# Shaping a nanobody to a sulfurtransferase surface

The surface we are looking at belongs to a sulfurtransferase from a Gammaproteobacteria bacterium. It is mostly helical, edged by loops, and mixes charged side chains with oily ones. Our binder, a nanobody, covers it with all three CDR loops.

The target: MLNHDKGLELNSKGYLINFAAWNKDFALQMAKEHSLELTECHWLIINFLRDYYLEFGIAPDAREIIKKLGKTIVSDMPCSKKRLESLFSNGGCKLACKIAGLPDCHCRGV

The starting nanobody: QVQLVESGGGLVQAGGSLKVSCAASGRTLSAYSMAWFRQAPGKEREFVSGIGLFRSPEYADSVKGRFTISRDNTKNTVSLQMDSLKPEDTAVYYCAARIPGGGGLDRPEDFDYWGQGTQVTVSS

The predicted pose of the binder on its target:
Amino acid sequence: MLNHDKGLELNSKGYLINFAAWNKDFALQMAKEHSLELTECHWLIINFLRDYYLEFGIAPDAREIIKKLGKTIVSDMPCSKKRLESLFSNGGCKLACKIAGLPDCHCRGV
Amino acid sequence: QVQLVESGGGLVQAGGSLKVSCAASGRTLSAYSMAWFRQAPGKEREFVSGIGLFRSPEYADSVKGRFTISRDNTKNTVSLQMDSLKPEDTAVYYCAARIPGGGGLDRPEDFDYWGQGTQVTVSS
């Protein structure tokens, strides 16, 4: 269960208000509440989302995630470009932003 | 799993330069955030520099303008070029990598993988 006393309050849409308060336990609990087991591929996505938001101040959409993160994926990584595309074709972009602790998302249609 | 190995440490005179490198095996570093920490005898491990996927490199105030972090994805390495070295830079330098993070790159508890360290000694 999330602890609001530690700055982990969510807004009315379910997004983390304080980006900097995020931690690994928050991500695990959010995923668990949505019946999702976080794999190494999910953690790569989470790290990408958080670094992207820190740099640009906005959340990427699913195409941007697949394009830019996909360019960094090589054969020996715990994720493939095909796996990445599969994760977002199933409507997981908003959930990914929530688990990554972004304050919003720009996921079209997902 | 990621295994990290630092190299390039050594003895150098004050005012000199040294480059330490961190090589990874088991996984490619291109999707990881990376950082250098250092620990002098009797002191706590402290942040030196970090580099993420998109973020501009971060530097501790004590090393800004003297140290430069860089990433080479073709060699699967992260390097720290250390110029204008001072005796107070003497420490064991550790490379660290993470997937998840809680903001900046300066918290050691956010890093999942650590090298064994390389000694840098700056003589006066």
């Amino acid at each position: 269960m999330l602890n609001h006393d530690k700055g982990l309050e969510l807004n009315s849409k379910g997004y983390l208000i304080n980006f900097a308060a995020w931690n690994k336990d928050f991500a695990l609990q959010m995923a668990k509440e949505h019946s999702l087991e976080l794999t190494e591929c999910h953690w790569l996505i989470i790290n990408f989302l958080r670094d992207y938001y820190l740099e640009f101040g906005i959340a990427p959409d699913a195409r941007e995630i697949i394009k830019k993160l996909g360019k960094t994926i090589v054969s020996d990584m715990p994720c493939s470009k095909k796996r990445l595309e599969s994760l977002f074709s199933n409507g997981g972009c908003k959930l990914a932003c929530k688990i990554a602790g972004l304050p919003d998302c720009h996921c079209r249609g997902v | 799993q990621v295994q990290l190995v630092e190299s390039g440490g050594g003895l150098v005179q004050a005012g000199g330069s040294l480059k330490v490198s961190c090589a990874a095996s088991g996984r490619t570093l291109s999707a990881y955030s990376m950082a250098w920490f250092r620990q002098a005898p009797g002191k706590e491990r402290e942040f030196v520099s970090g580099i993420g996927l998109f973020r501009s490199p971060e530097y501790a105030d004590s090393v800004k303008g003297r140290f430069t972090i860089s990433r080479d994805n073709t060699k699967n390495t992260v390097s720290l070029q250390m110029d204008s070295l001072k005796p107070e830079d003497t420490a064991v330098y550790y490379c660290a990598a993470r997937i998840p993070g809680g903001g900046g790159l300066d918290r050691p508890e956010d890093f999942d993988y650590w090298g064994q360290g390389t000694q840098v000694t700056v003589s006066s």

Every structure and binding effect here comes from computation, and none from measurement. Numbering is sequential along each chain, with no antibody scheme. Swaps are always in the nanobody, and each design is built on and compared with the best design so far.

## 1. Gly52→Ser/Ser56→Pro

We begin in CDR2, where Gly52 grazes the target's Asp51 and Ser56 makes a backbone hydrogen bond to the target's Glu55. In the model, this pair seems to help binding, and we keep both. Ser52 now hydrogen-bonds to that aspartate, while Pro56 only brushes the glutamate. The new bond may contribute, as may a stiffer loop, but we cannot separate them.

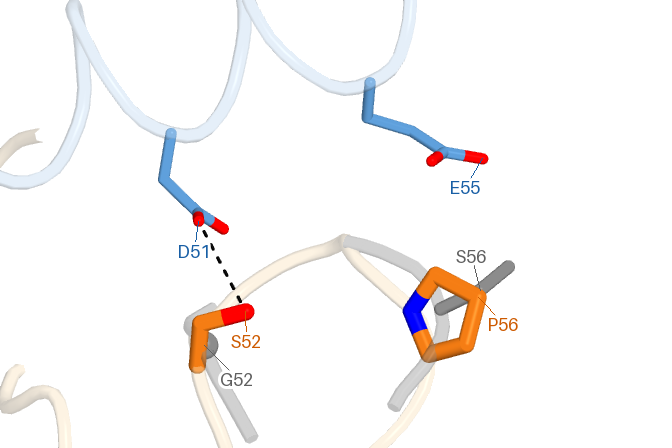
Gly52→Ser/Ser56→Pro beside the target's Asp51 and Glu55, with old side chains gray, new ones orange and target residues blue. Only one of the repeated predictions is pictured each time, with dashes for its possible hydrogen bonds; only those that persist from model to model count as bonds in the text.

## 2. Pro100→Ala

Pro100, in CDR3, rests against the target's Lys24 and Trp43. The predicted effect of alanine on binding is neutral, so proline stays. Alanine settles against the target's Trp22 and Asn47, apparently trading one modest set of contacts for another.

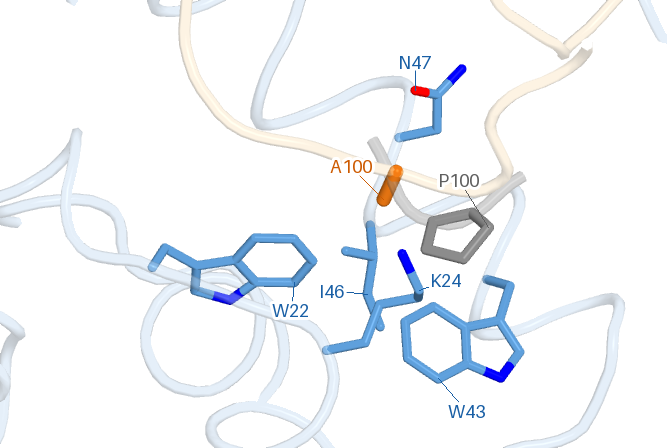
Pro100→Ala near the target's Trp22, Lys24, Trp43 and Asn47.

## 3. Leu53→Tyr

Leu53, in CDR2, lies against the target's Phe48 and Asp51, and its backbone hydrogen-bonds to the aspartate. With tyrosine here, we expect the target to be held more weakly. The model finds no reliable pose, so we can only guess that a rigid, hydroxyl-tipped ring fits poorly. Leucine stays.

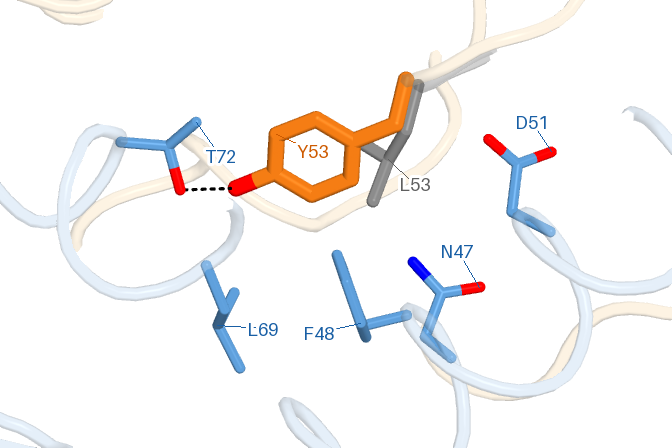
Leu53→Tyr near the target's Phe48 and Asp51.

## 4. Phe54→Asn

Next door, Phe54 nestles among the target's Phe48, Asp51, Tyr52, Glu55 and Phe56. Introducing asparagine is predicted to lower binding, and we leave it behind. The docking becomes uncertain. A small polar amide is probably a poor substitute for a ring in such aromatic surroundings.

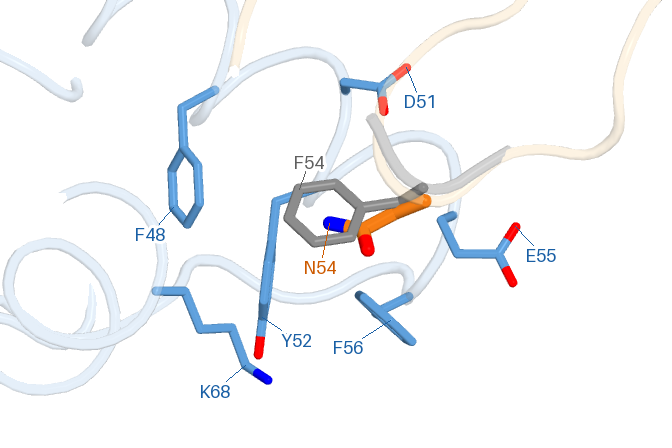
Phe54→Asn laid onto the earlier pose, among the target's Phe48, Asp51, Tyr52, Glu55 and Phe56.

## 5. Thr28→Trp/Gly101→Leu

Thr28, in CDR1, touches the target's Ile73 and hydrogen-bonds to the backbone of its Thr72 and Val74. Gly101, in CDR3, skims the target's Trp22, Ile46, Asn47 and Arg50. The prediction is a much worse binder, with no dependable pose, and we keep neither swap. Both add bulk, and one removes a hydroxyl, so either could be responsible.

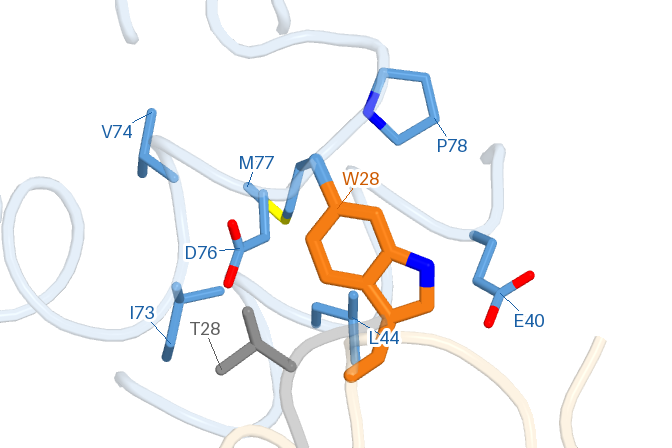
Thr28→Trp near the target's Ile73, Val74, Asp76 and Met77.

## 6. Leu53→Phe/Asp112→Thr

We return to Leu53, against the target's Phe48 and Asp51, and also change Asp112 in CDR3, which forms a salt bridge with the target's Lys24. In silico, affinity declines sharply, so both swaps are dropped. No convincing pose emerges. A ring at 53 may again be awkward, but the lost charge could also matter.

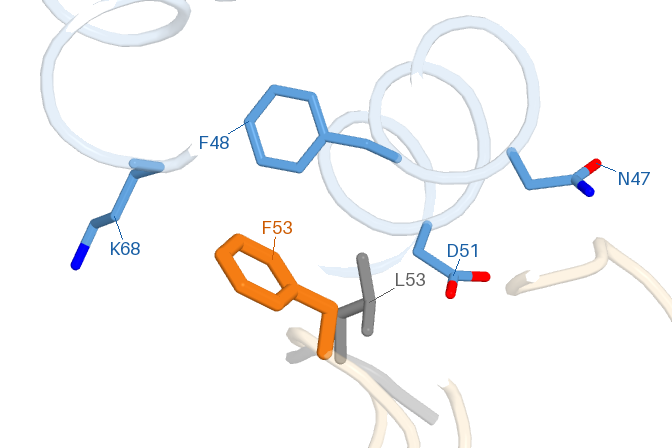
Leu53→Phe near the target's Phe48 and Asp51.

## 7. Gly103→Asp

Gly103, in CDR3, makes only glancing contact with the target's Leu54. Aspartate seems to help predicted binding, and we carry it forward. It leans on that leucine and forms a salt bridge with the target's Arg50, which likely explains the gain.

Elsewhere, the nanobody's Arg55 gains a backbone hydrogen bond to the target's Asp51. Its Ala31 loses one to the target's Asn47, and its Asp112 loses the bridge to the target's Lys24, which suggests that bridge is dispensable.

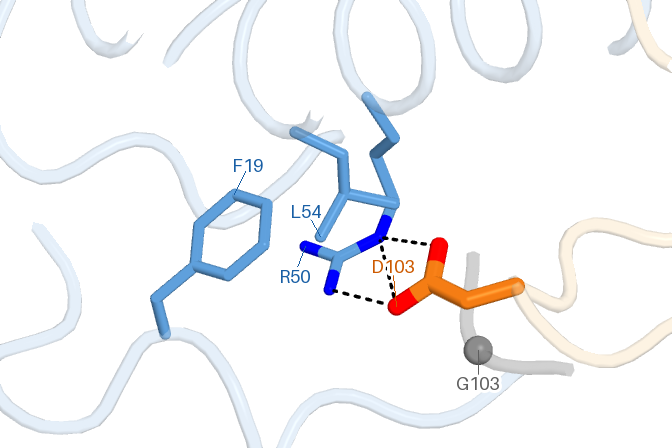
Gly103→Asp beside the target's Phe19, Arg50 and Leu54.

## 8. Pro100→Ala

We revisit this swap with Asp103 in place and Pro100 touching the target's Lys24. The computed effect on binding is neutral, and proline remains. Alanine reaches both Lys24 and Trp43 on the target, so the proline ring seems to offer nothing special.

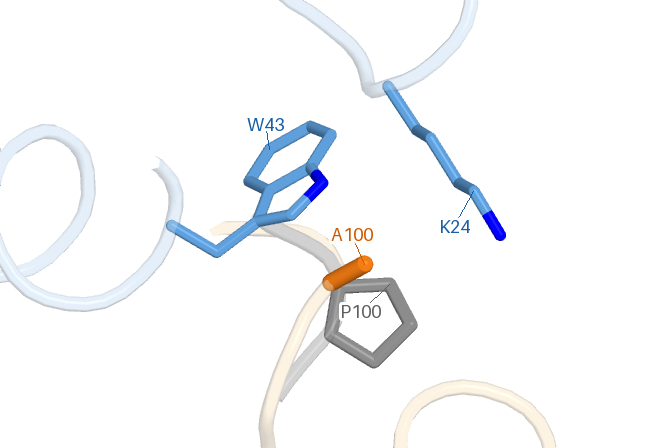
Pro100→Ala beside the target's Lys24 and Trp43.

## 9. Arg55→Leu

Arg55, in CDR2, lies along the target's Leu54 and Glu55 and holds its Asp51 by a salt bridge and a backbone hydrogen bond. Should leucine be adopted, the model says the target will be held far more weakly. Arginine stays. We have no trustworthy pose, but leucine cannot pair with a carboxylate, a plausible handicap on this acidic patch.

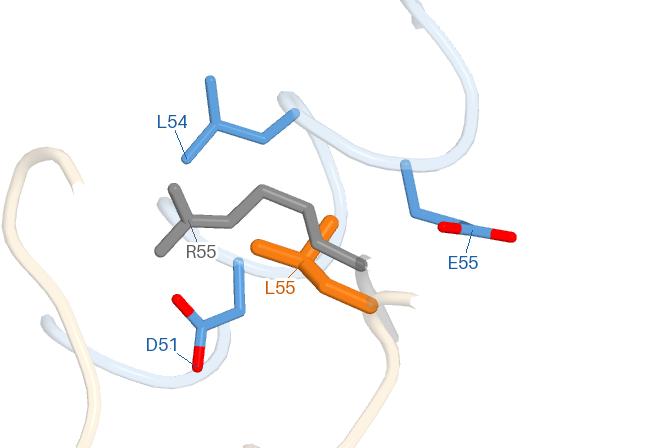
Arg55→Leu near the target's Asp51, Leu54 and Glu55.

## 10. Ala31→Val/Arg98→Met

Ala31, in CDR1, lightly touches the target's Leu44, Asn47 and Thr72, and Arg98, in CDR3, grazes the same asparagine. Introducing these swaps lowers computed binding, so we discard them. Yet Val31 packs against the target's Leu44, Leu69, Thr72 and Ile73, and Met98 still grazes its Asn47. The contacts do not explain the decline.

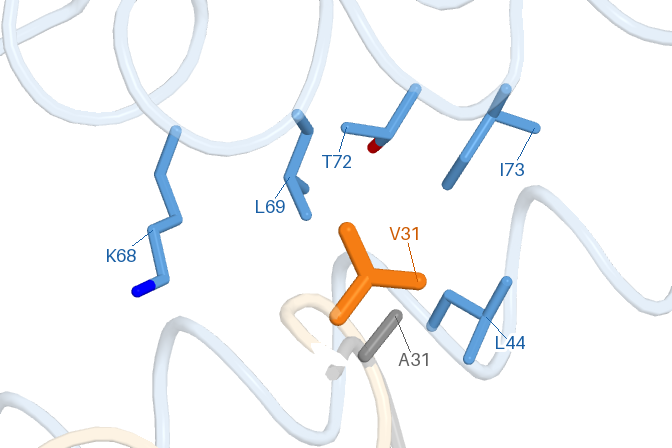
Ala31→Val among the target's Leu44, Leu69, Thr72 and Ile73.

## 11. Ser52→Tyr/Tyr113→Met

Ser52 hydrogen-bonds to the target's Asp51, while Tyr113, in CDR3, just reaches the target's Glu40. The prediction is a better binder, and both swaps go forward. The nanobody's Tyr52 now packs against the aspartate, Met113 makes no lasting contact, and Ser33 gains a hydrogen bond to the target's Asn47. The serine's bond at 52 appears replaceable, though neither swap can claim the gain alone.

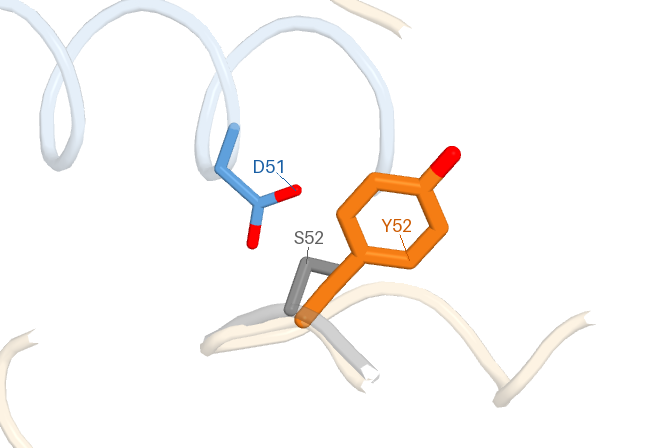
Ser52→Tyr beside the target's Asp51.

## 12. Gly101→Leu

Now we take this swap by itself, with Gly101 brushing the target's Trp22 and Lys24. Modelled affinity declines relative to the best design so far, so glycine stays. Leucine does pack against the lysine. But the nanobody's Asp103 loses its hold on the target's Arg50 and Leu54, and its Ser33 lets go of the target's Asn47. The added bulk probably shifts the loop at its neighbors' expense.

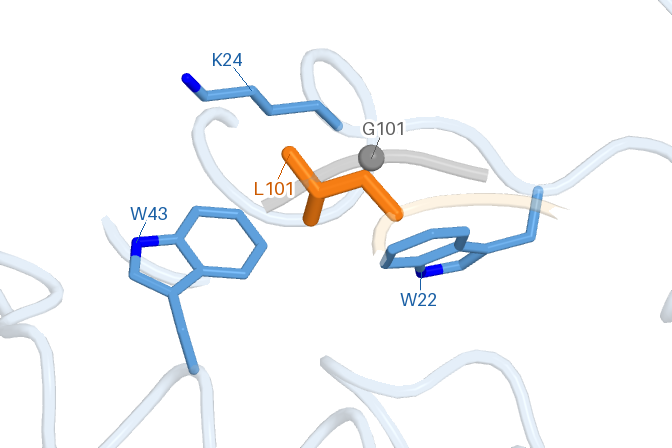
Gly101→Leu near the target's Trp22, Lys24 and Trp43.

## 13. Tyr32→Gly/Ser33→Thr

In CDR1, Tyr32 hydrogen-bonds to the target's Glu40 and covers its Leu44, while Ser33 bonds to the target's Asn47. These swaps seem to hurt predicted binding badly, and we keep neither. Both positions lose steady contact, and the nanobody's Tyr52 leaves the target's Asp51. A new backbone bond from Gly101 to the target's Asn47 apparently cannot compensate.

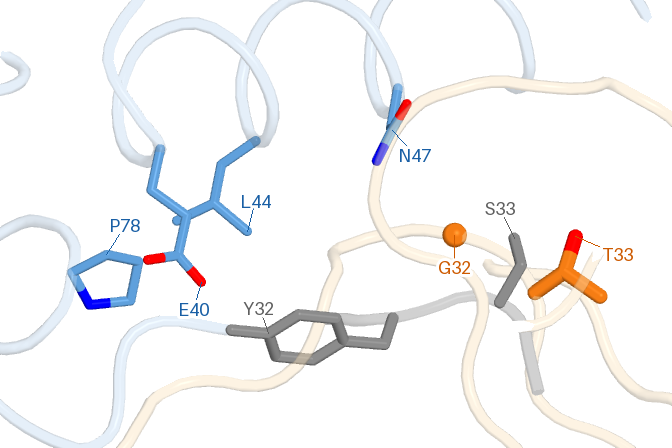
Tyr32→Gly/Ser33→Thr near the target's Glu40, Leu44 and Asn47.

## 14. Tyr52→Ile/Gly101→Gln

The nanobody's Tyr52 rests on the target's Asp51, and Gly101 skims the target's Trp22 and Lys24. The predicted effect on binding is strongly negative, so both swaps go. No pose is well supported. Glutamine may disturb CDR3 as leucine seemed to, but isoleucine could share the blame.

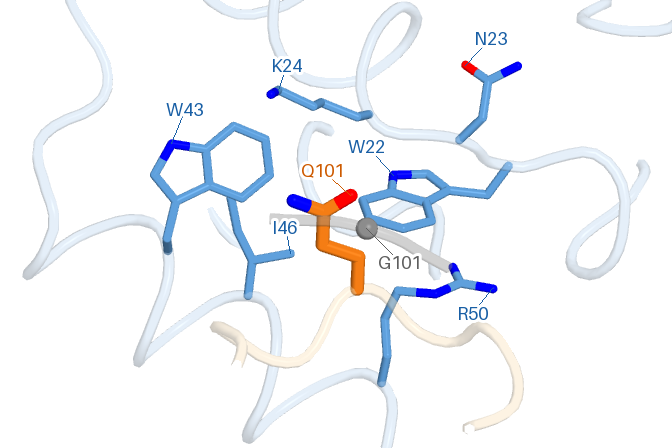
Gly101→Gln laid onto the earlier pose, near the target's Trp22, Lys24, Trp43 and Arg50.

## 15. Ile99→Leu/Asp103→Phe

In CDR3, Ile99 grazes the target's Trp43, and Asp103 pairs with the target's Arg50 while touching its Leu54. With these swaps, we expect the target to be held much more weakly, and we set them aside.

Leu99 packs against the tryptophan and Phe103 against the target's Phe19, Ala20 and Leu54, but the salt bridge is gone. The nanobody's Arg27, Tyr32 and Ser33 lose contacts too. Extra oily contact seems a poor trade for these, though the two swaps are not separated.

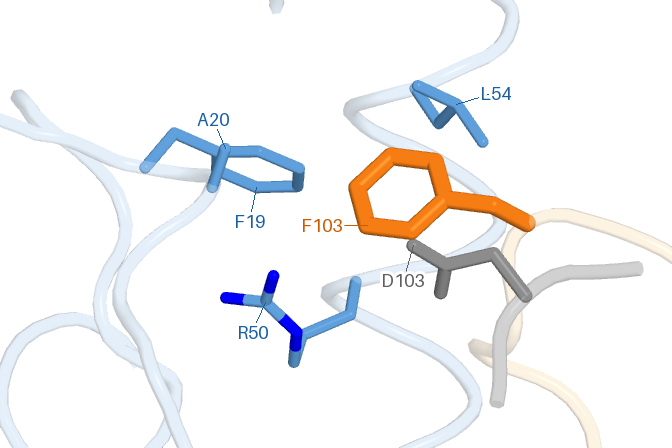
Asp103→Phe, with the old binder laid onto the new pose, near the target's Phe19, Ala20, Arg50 and Leu54.

## 16. Arg27→Asn/Arg55→Asn

Arg27, in CDR1, forms a salt bridge with the target's Glu40 and lies against its Met77 and Pro78. Arg55 bridges to the target's Asp51. Introducing both asparagines is predicted to lower binding greatly, so the arginines stay. The model cannot place this variant reliably. Short, neutral side chains presumably forfeit both bridges, but we have not tested position 27 alone.

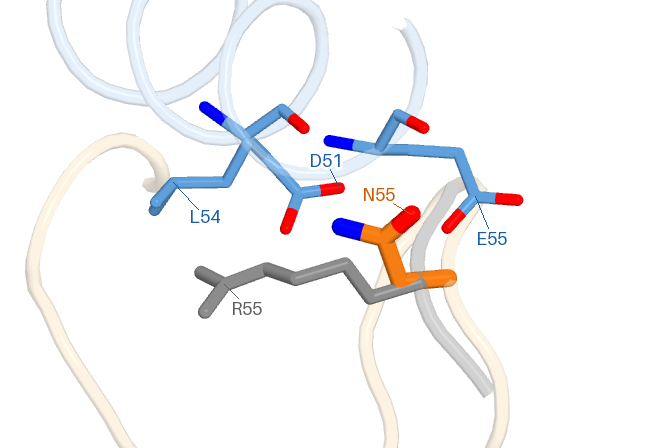
Arg55→Asn laid onto the earlier pose, near the target's Asp51, Leu54 and Glu55.

## What this target wants

The best overall is design 11, carrying Gly52→Tyr/Ser56→Pro/Gly103→Asp/Tyr113→Met relative to the start. It is predicted to bind far better than the starting nanobody, with a confidently modelled interface.

Its sequence: QVQLVESGGGLVQAGGSLKVSCAASGRTLSAYSMAWFRQAPGKEREFVSGIYLFRPPEYADSVKGRFTISRDNTKNTVSLQMDSLKPEDTAVYYCAARIPGGDGLDRPEDFDMWGQGTQVTVSS

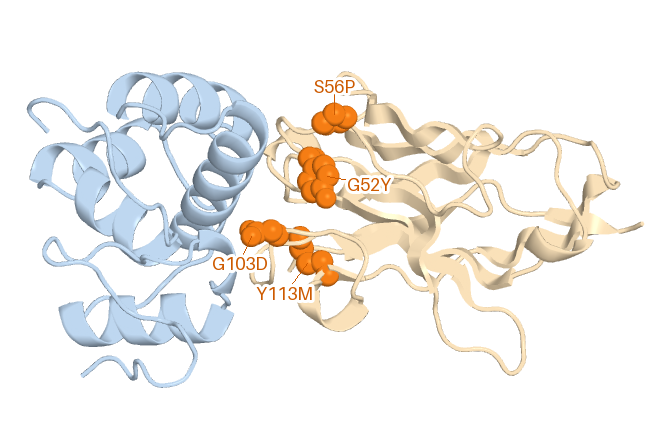
The whole final complex, with the target pale blue, the nanobody pale orange and side chains that differ from the start as orange spheres.

The predictions favor matched charges around a hydrophobic core. In CDR2, they favor leucine at 53 against the target's Phe48, phenylalanine at 54 among the target's aromatics, and arginine at 55 for its Asp51. In CDR3, they favor aspartate at 103 for the target's Arg50 and glycine at 101, while 100 accepts proline or alanine.

The evidence from paired swaps is less direct. It supports tyrosine at 52 and, in CDR1, Arg27 and Tyr32 facing the target's Glu40, with small hydroxyl side chains at 28 and 33.

The predictions disfavor rings at 53, a small polar residue at 54, neutral replacements at 55 and bulk at 101. On this surface, they warn against adding packing at the cost of existing salt bridges and hydrogen bonds.